A tyrosine on the C-terminal helix of Biomphalaria profilin lay at the center of the site examined here, a surface formed by that helix and its N-terminal neighbor. The binder was an antibody Fv. All structures were modelled, and every effect on binding described below came from a calculation on the interface rather than from an experiment.

Profilin sequence: MSWAAYVTNLEGGKGRCKYAGIWGKQGGVWAESPDKSQFPISAEDVAVATRAVVNQDQNVMGTGLTIAKNKFTCLRMEPEILICQGKGDNKDHSLVIAVSTQAVIIGFNPDPDVKTAQVREGVEGVKDYLKSVGY

Starting antibody sequence: VH: QVQLVESGGGVVQPGRSLRLSCAASGFTISKRLMHWVRQAPGKGLEWVALIFSGGSRKYYSDSVKGRFTISRDNSKNTLYLQLKSLRPDDTAVYYCVGIDPRISLDAFSHWGQGTLVTVSS VL: DIQMTQSPSSLSASIGDRVTITCRASRHIDDILNWYQHKPGRAPKLLIYEASKLHAGVPSRFSGSGSGTDFTFTISSLQPEDFATYYCQQHDWSSSAFGGGTKVDIK

Here is the predicted structure of the unmutated complex.
Amino acid sequence: MSWAAYVTNLEGGKGRCKYAGIWGKQGGVWAESPDKSQFPISAEDVAVATRAVVNQDQNVMGTGLTIAKNKFTCLRMEPEILICQGKGDNKDHSLVIAVSTQAVIIGFNPDPDVKTAQVREGVEGVKDYLKSVGY
Amino acid sequence: QVQLVESGGGVVQPGRSLRLSCAASGFTISKRLMHWVRQAPGKGLEWVALIFSGGSRKYYSDSVKGRFTISRDNSKNTLYLQLKSLRPDDTAVYYCVGIDPRISLDAFSHWGQGTLVTVSS
Amino acid sequence: DIQMTQSPSSLSASIGDRVTITCRASRHIDDILNWYQHKPGRAPKLLIYEASKLHAGVPSRFSGSGSGTDFTFTISSLQPEDFATYYCQQHDWSSSAFGGGTKVDIK
Repeated sequence: MSWAAYVTNLEGGKGRCKYAGIWGKQGGVWAESPDKSQFPISAEDVAVATRAVVNQDQNVMGTGLTIAKNKFTCLRMEPEILICQGKGDNKDHSLVIAVSTQAVIIGFNPDPDVKTAQVREGVEGVKDYLKSVGY
Repeated sequence: QVQLVESGGGVVQPGRSLRLSCAASGFTISKRLMHWVRQAPGKGLEWVALIFSGGSRKYYSDSVKGRFTISRDNSKNTLYLQLKSLRPDDTAVYYCVGIDPRISLDAFSHWGQGTLVTVSS
Repeated sequence: DIQMTQSPSSLSASIGDRVTITCRASRHIDDILNWYQHKPGRAPKLLIYEASKLHAGVPSRFSGSGSGTDFTFTISSLQPEDFATYYCQQHDWSSSAFGGGTKVDIK
């Protein structure tokens, strides 16, 4: 399986992600952006984000999330996807976390000209595709 | 053994409609990405449309967007392509295509024999 | 959308010749590049997936290489049944594109 191609698609395609990652739902990176300088996400961060979506943890809608050492406001939680925005100086940062059958797809973009909906389009599209092929 | 069998092709006038069908056997279309691909006479292969398993998402090439609709009936294990507002340059053999994720997440591993659509006055 | 530029558009070759076909993507597609054989009156047939992986039942004289934007398909020793048109193809999750095809004719 060539998971790197889906990360490349998220970086250059509709999502325009500065960081994209595909991780196993039970842990482990399958592929991620080679440049993590603006989004140094850890395995612990992914586990927290995954549990929030899988468990539909409504508490994060009030408390927010800390991912890659940055604080995010959670804007919208749906059954398989969590949509977040950076706090304070990072208010233009977009973070989208989606969970497929076997994977967690994460997209991040700090560019104020890239809207959260664009990042969501890419991340959710890859999530739906992986579900469609059994991942 | 996997079989994809297209039907519904024929000769039609510009502006008319056709519905193509693809009956699948040995291949459960509800669990597969399904595509249509066409080849105009003397031309190469052209991707036309795709539908996700479960029918959640549909995508079309720019050449057919707004005129063609892909759909499926999982109870009949059948894929459809509704062709509306047909033009002479829609003349082609239309292939039903499936992806087998056990082989590859993106390769077109299963093809039907094709059905010919001729659009002429 | 990604455009695939395939060359040559046609070639003439003799049985036993080494045949090389190239395909270039308009942007980086990693190794998500497939090769197909198409004979008149028949359905296209998958030969190679993920740039270099041989599909089951395909003879070992067929091979592929490349990643990123530049890809090569090779028939090491052309056989009579190999006269056909060959296509490269990419598929991202929302669309697909084929190269223009390469017709391999008997010399």

Residues are numbered sequentially along each chain. Antibody residues are marked heavy or light, and all others belong to profilin.

In the starting model, the central Tyr129 was surrounded by heavy Leu33, heavy Phe52, heavy Leu105, light His91 and light Trp93. Heavy Arg57 paired with Asp128, while the first light-chain loop met Ser2, Ala5 and Thr8. Each mutant was built on, and compared with, the best design then available, called the parent sequence.

## Mutant 1

Heavy F52L + heavy D100N + light S94D came out ahead in the prediction. Light Ser94 had only grazed Lys14, whereas aspartate formed a salt bridge with it, a plausible source of the gain. Heavy Leu52 covered Asp128, Tyr129 and Ser132 as phenylalanine had, and heavy position 100 made no lasting contact in either form. Light Asp92 gained a hydrogen bond to Asn9 as light His91 lost one to Tyr129. All three edits were carried forward.

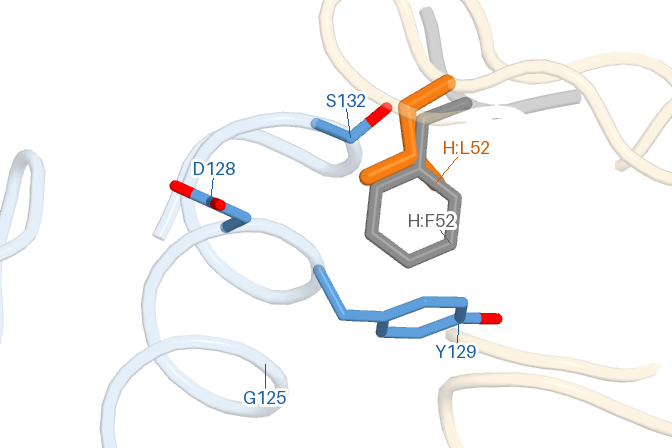
Heavy F52L is shown near Asp128, Tyr129 and Ser132, with the old side chain gray, the new one orange and profilin residues blue. In every panel, a dashed line is a polar contact in that particular model; only those that persist from model to model count as bonds in the text.

## Mutant 2

Heavy L33F + heavy L52A + light D31N was computed to be strongly unfavorable. Alanine at heavy 52 no longer reached Asp128, Tyr129 or Ser132. Heavy Phe33 lay against those residues but gave up leucine's contact with Val133, and light Asn31 lost the hydrogen bond to Ser2. Bulk added at one position apparently could not replace bulk removed nearby.

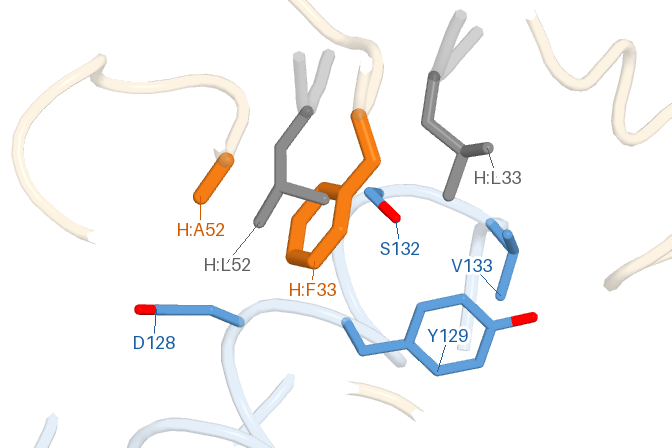
Heavy L33F + heavy L52A is shown with Asp128, Tyr129, Ser132 and Val133.

## Mutant 3

The pair heavy R32S + light D30H was computed to be favorable and entered the parent sequence. Light His30 kept aspartate's hydrogen bond to Thr8, rested on Ala4 and Ala5, and bonded to the backbone of Ala4 instead of Ala5. Heavy position 32 had no stable contact before or after. A largely neutral ring may have suited this uncharged patch better than a carboxylate, although the edits were not tested separately.

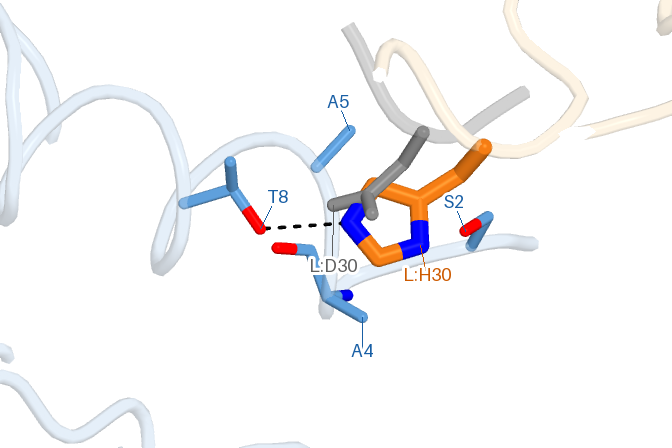
Light D30H is shown beside Ser2, Ala4, Ala5 and Thr8.

## Mutant 4

With heavy L52Y + light H91L, the design fell far behind in the prediction. No reliable binding arrangement emerged, so new contacts could not be assigned. Both replaced residues had leaned on Tyr129, and reshaping its surroundings from two sides may have spoiled the fit.

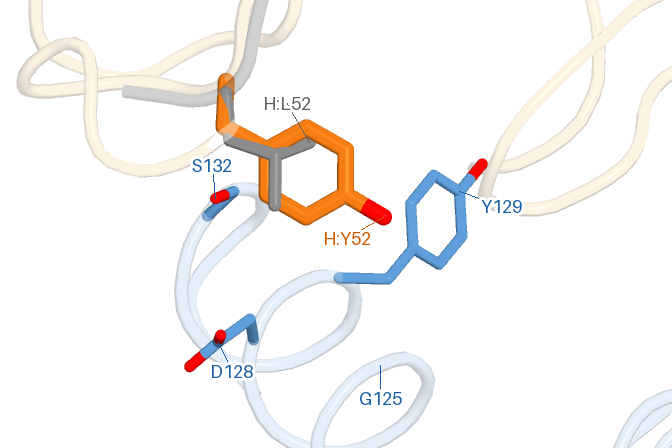
Heavy L52Y is shown with Gly125, Asp128, Tyr129 and Ser132.

## Mutant 5

Heavy P101Q + light D31S + light D92I came out behind in the prediction. Light Ile92 exchanged aspartate's hydrogen bond to Asn9 for nonpolar contact with Ala5 and Tyr6, perhaps a poor trade. Heavy Gln101 met Val133 as proline had, and light Ser31 lost only a marginal touch on Ser2. Heavy-chain contacts around Ser132 also shifted, leaving the cause uncertain.

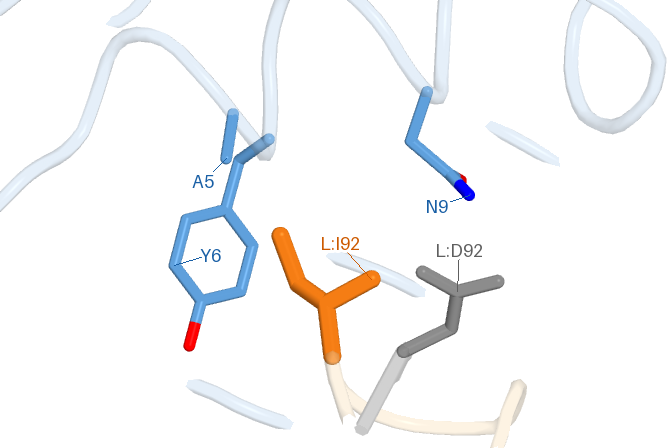
Light D92I is shown near Ala5, Tyr6 and Asn9.

## Mutant 6

The combination heavy P101N + light D92G was computed to be highly unfavorable. Heavy Asn101 stayed against Val133 and added a hydrogen bond to its backbone. Light Gly92, however, lost the bond to Asn9, and the adjacent light Trp93 left Leu10. Glycine may have both removed a polar anchor and loosened the loop carrying the tryptophan.

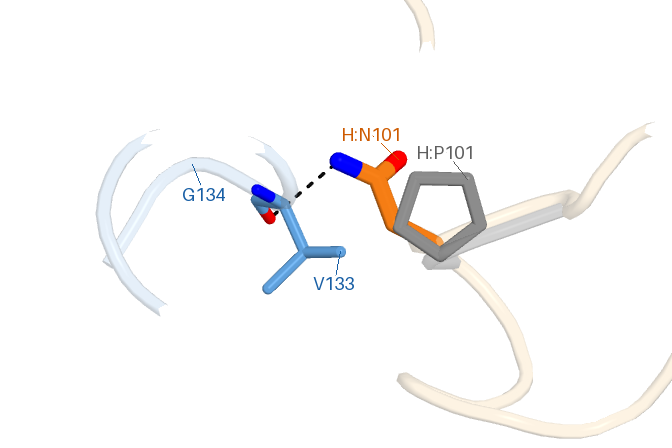
Heavy P101N is shown beside Val133 and Gly134.

## Mutant 7

Heavy S53Y + heavy R57K + heavy P101I finished far behind the parent sequence in the prediction. Heavy Tyr53 kept the backbone hydrogen bond to Ser132 but lost the one made by serine's hydroxyl. Heavy Lys57 preserved the salt bridges to Glu124 and Asp128 without arginine's close fit against Glu124 and Gly125, and heavy Ile101 still met Val133. These modest changes did not readily explain so large a loss.

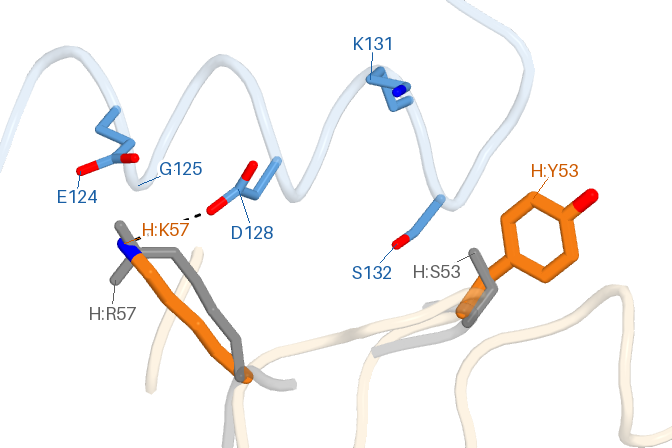
Heavy S53Y + heavy R57K is shown with Glu124, Gly125, Asp128 and Ser132.

## Mutant 8

In the prediction, heavy S53Q + heavy P101K + heavy L105I came out ahead, and it became the parent sequence. Heavy Ile105 retained leucine's contacts with Met1, Trp3, Val133 and Tyr135 and its backbone bond to Tyr129, while also reaching Tyr6. Its branching may have fitted this hydrophobic pocket better, though no mutant isolated the effect. Heavy Gln53 held Ser132 through its backbone despite losing serine's side-chain bond, and heavy Lys101 remained on Val133.

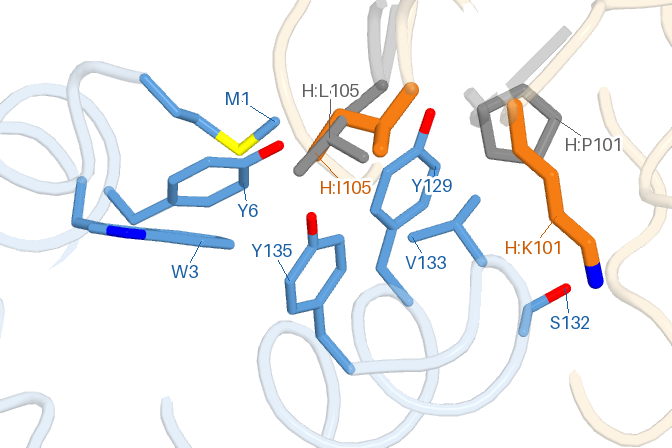
Heavy P101K + heavy L105I is shown among Met1, Trp3, Tyr6, Tyr129, Val133 and Tyr135.

## Mutant 9

Heavy L33M + heavy L52F + heavy R57S was computed to be strongly unfavorable, and the complex could not be modelled with confidence. Both leucines had flanked Tyr129, and heavy Arg57 had formed salt bridges with Glu121, Glu124 and Asp128. Because the starting design had accommodated heavy Phe52, the lost charge or the flexible methionine seemed the likelier cause.

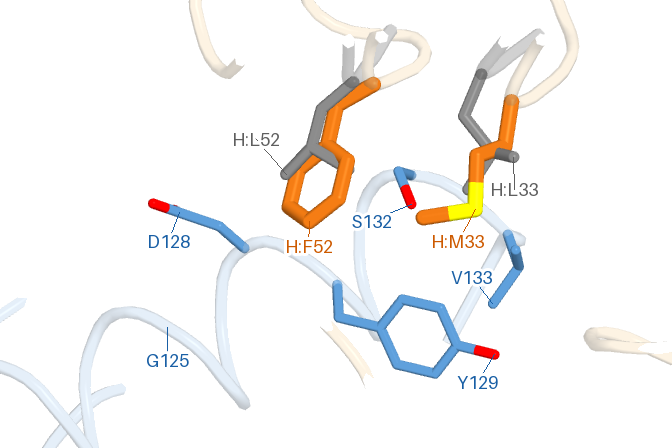
Heavy L33M + heavy L52F is shown near Asp128, Tyr129, Ser132 and Val133.

## Mutant 10

The prediction placed light R27E + light W93M + light S95E far behind. Light Trp93 had spanned both helices, but methionine kept only Gly125, Val126 and Tyr129, releasing Tyr6, Asn9, Leu10 and Lys14. Neither glutamate engaged Lys14 despite the complementary charge, and the hydrogen bonds from light Arg27 to Asn9 and light Ser95 to Lys14 disappeared. A slender side chain probably could not substitute for the broad indole ring.

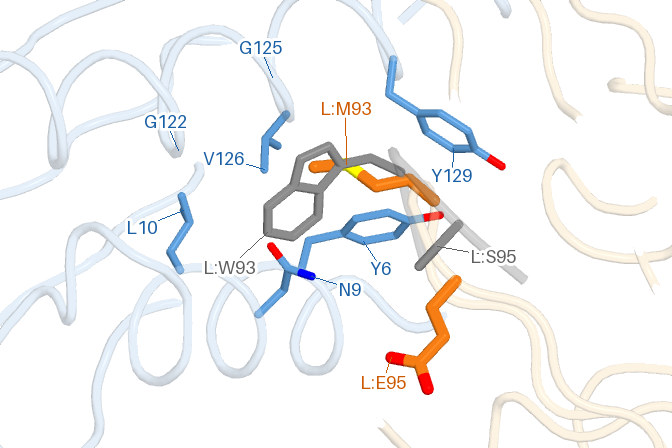
Light W93M + light S95E is shown with Tyr6, Asn9, Leu10, Gly125, Val126 and Tyr129.

## Mutant 11

Heavy R57Y + light I32L + light S95N was computed to be unfavorable by a wide margin. Heavy Tyr57 still touched Asp128 but, being neutral, formed none of arginine's salt bridges, which was probably costly beside such an acidic surface. Light Asn95 lost the hydrogen bond to Lys14. Light Leu32 extended its contact from Ala5 to Ser2 and Tyr6 without offsetting the losses.

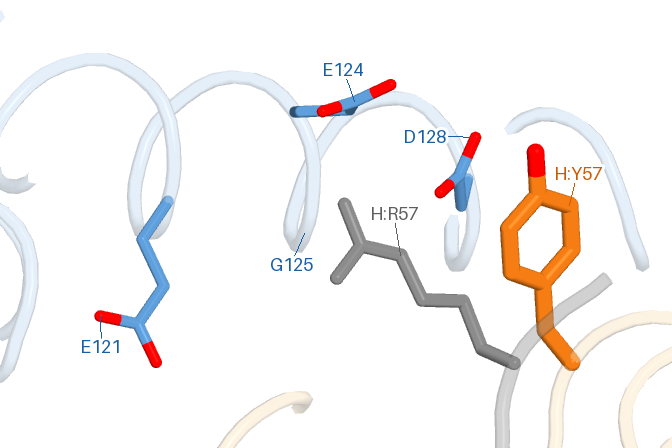
Heavy R57Y is shown beside Glu121, Glu124, Gly125 and Asp128.

## Mutant 12

Heavy L50P + heavy L52N + light D92L came out far behind in the prediction. Heavy Asn52 abandoned leucine's contacts with Asp128, Tyr129 and Ser132. Light Leu92 lay against Ala5, Tyr6 and Asn9 but forfeited aspartate's hydrogen bond to Asn9 and salt bridge to Lys14, so polarity seemed misplaced at both positions. Heavy Pro50 lost a faint contact with Tyr129 and may also have strained its strand.

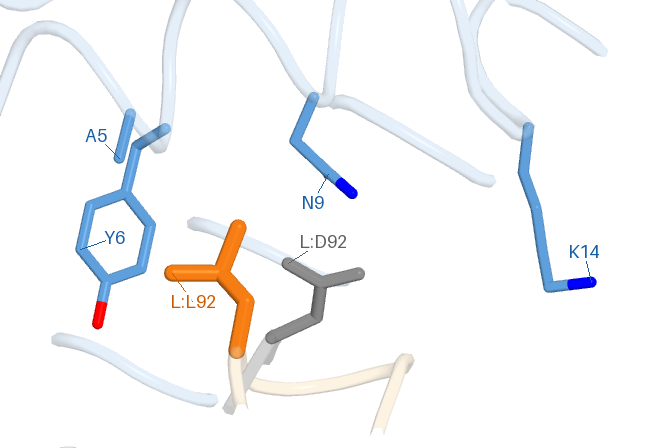
Light D92L is shown near Ala5, Tyr6, Asn9 and Lys14.

## Mutant 13

The set heavy I105T + light R27Y + light S95E was computed to be very unfavorable. Heavy Thr105 kept most pocket contacts but met Tyr6 through a hydrogen bond, offering less nonpolar surface. Light Tyr27 lost the bond to Asn9, and light Glu95 the bond to Lys14. Either the more polar pocket residue or the light-chain losses could have been responsible.

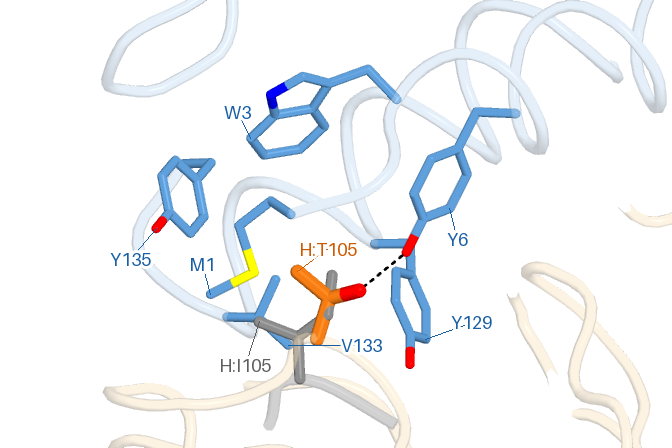
Heavy I105T is shown among Met1, Trp3, Tyr6, Tyr129, Val133 and Tyr135.

## Mutant 14

Heavy L33W + heavy L50I + light R27V ended far behind in the prediction and yielded no dependable model of the complex. Heavy Leu33 had fitted against Tyr129 and Val133, where tryptophan may have been too large. Heavy Leu50 had only brushed Tyr129, while valine could not reproduce the side-chain hydrogen bond from light Arg27 to Asn9.

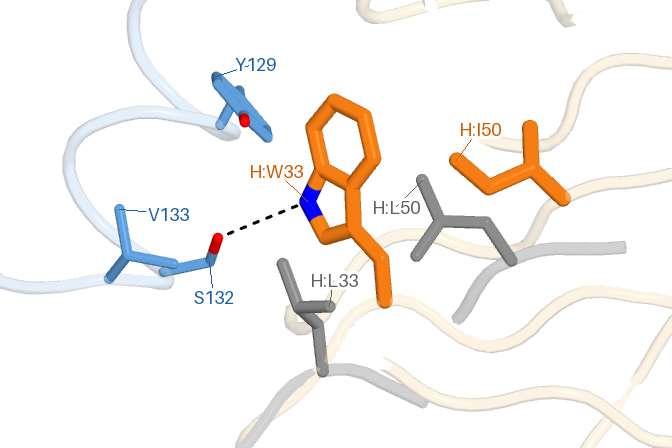
Heavy L33W + heavy L50I is shown with Tyr129, Ser132 and Val133.

## Mutant 15

Heavy L33G + heavy I99L + heavy I105G was computed to be strongly unfavorable. Heavy Gly105 vacated the hydrophobic pocket and lost the backbone bond to Tyr129. Heavy Gly33 traded contact with Tyr129 and Val133 for a backbone hydrogen bond with Ser132, and heavy position 99 remained peripheral. Removing two nonpolar side chains from the interface was the most likely explanation.

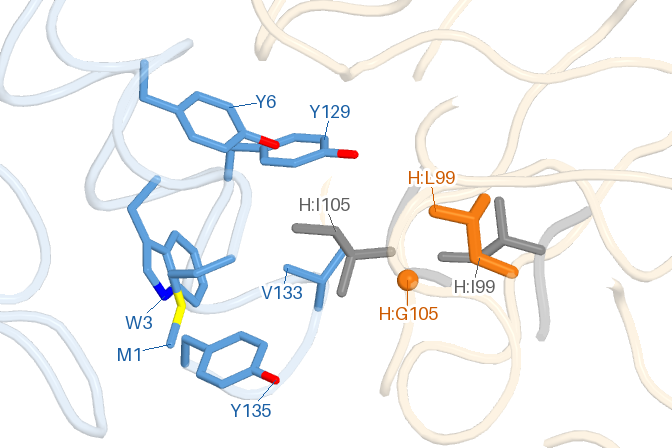
Heavy I99L + heavy I105G is shown near Met1, Trp3, Tyr6, Tyr129, Val133 and Tyr135.

## The design and its site

Mutant 8 was the best design overall, far ahead of the start in predicted binding. It carried heavy R32S + F52L + S53Q + D100N + P101K + L105I and light D30H + S94D, and its interface was modelled with confidence.

Final antibody sequence: VH: QVQLVESGGGVVQPGRSLRLSCAASGFTISKSLMHWVRQAPGKGLEWVALILQGGSRKYYSDSVKGRFTISRDNSKNTLYLQLKSLRPDDTAVYYCVGINKRISIDAFSHWGQGTLVTVSS VL: DIQMTQSPSSLSASIGDRVTITCRASRHIHDILNWYQHKPGRAPKLLIYEASKLHAGVPSRFSGSGSGTDFTFTISSLQPEDFATYYCQQHDWDSSAFGGGTKVDIK

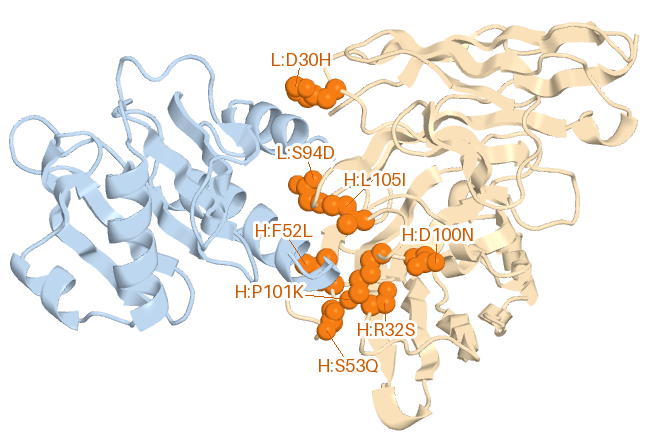
The final complex is shown with profilin pale blue, the antibody pale orange and side chains that differ from the start as orange spheres.

Because edits always came in groups, preferences at single positions remained inferences. The predictions favored a nonpolar core around Tyr129: medium-sized side chains such as leucine at heavy 33 and 52, isoleucine at heavy 105 in the pocket between profilin's termini, and tryptophan at light 93 across both helices.

Around that core, they favored arginine at heavy 57 facing Glu121, Glu124 and Asp128, aspartates at light 92 and 94 with serine at light 95 by Asn9 and Lys14, and histidine at light 30 by Ala4 and Thr8. Heavy 53 and 101 kept contact with Ser132 and Val133, respectively, through varied side chains. The predictions disfavored combinations that emptied or crowded the core, replaced the arginine at the acidic patch, or stripped away the polar partners of Asn9 and Lys14.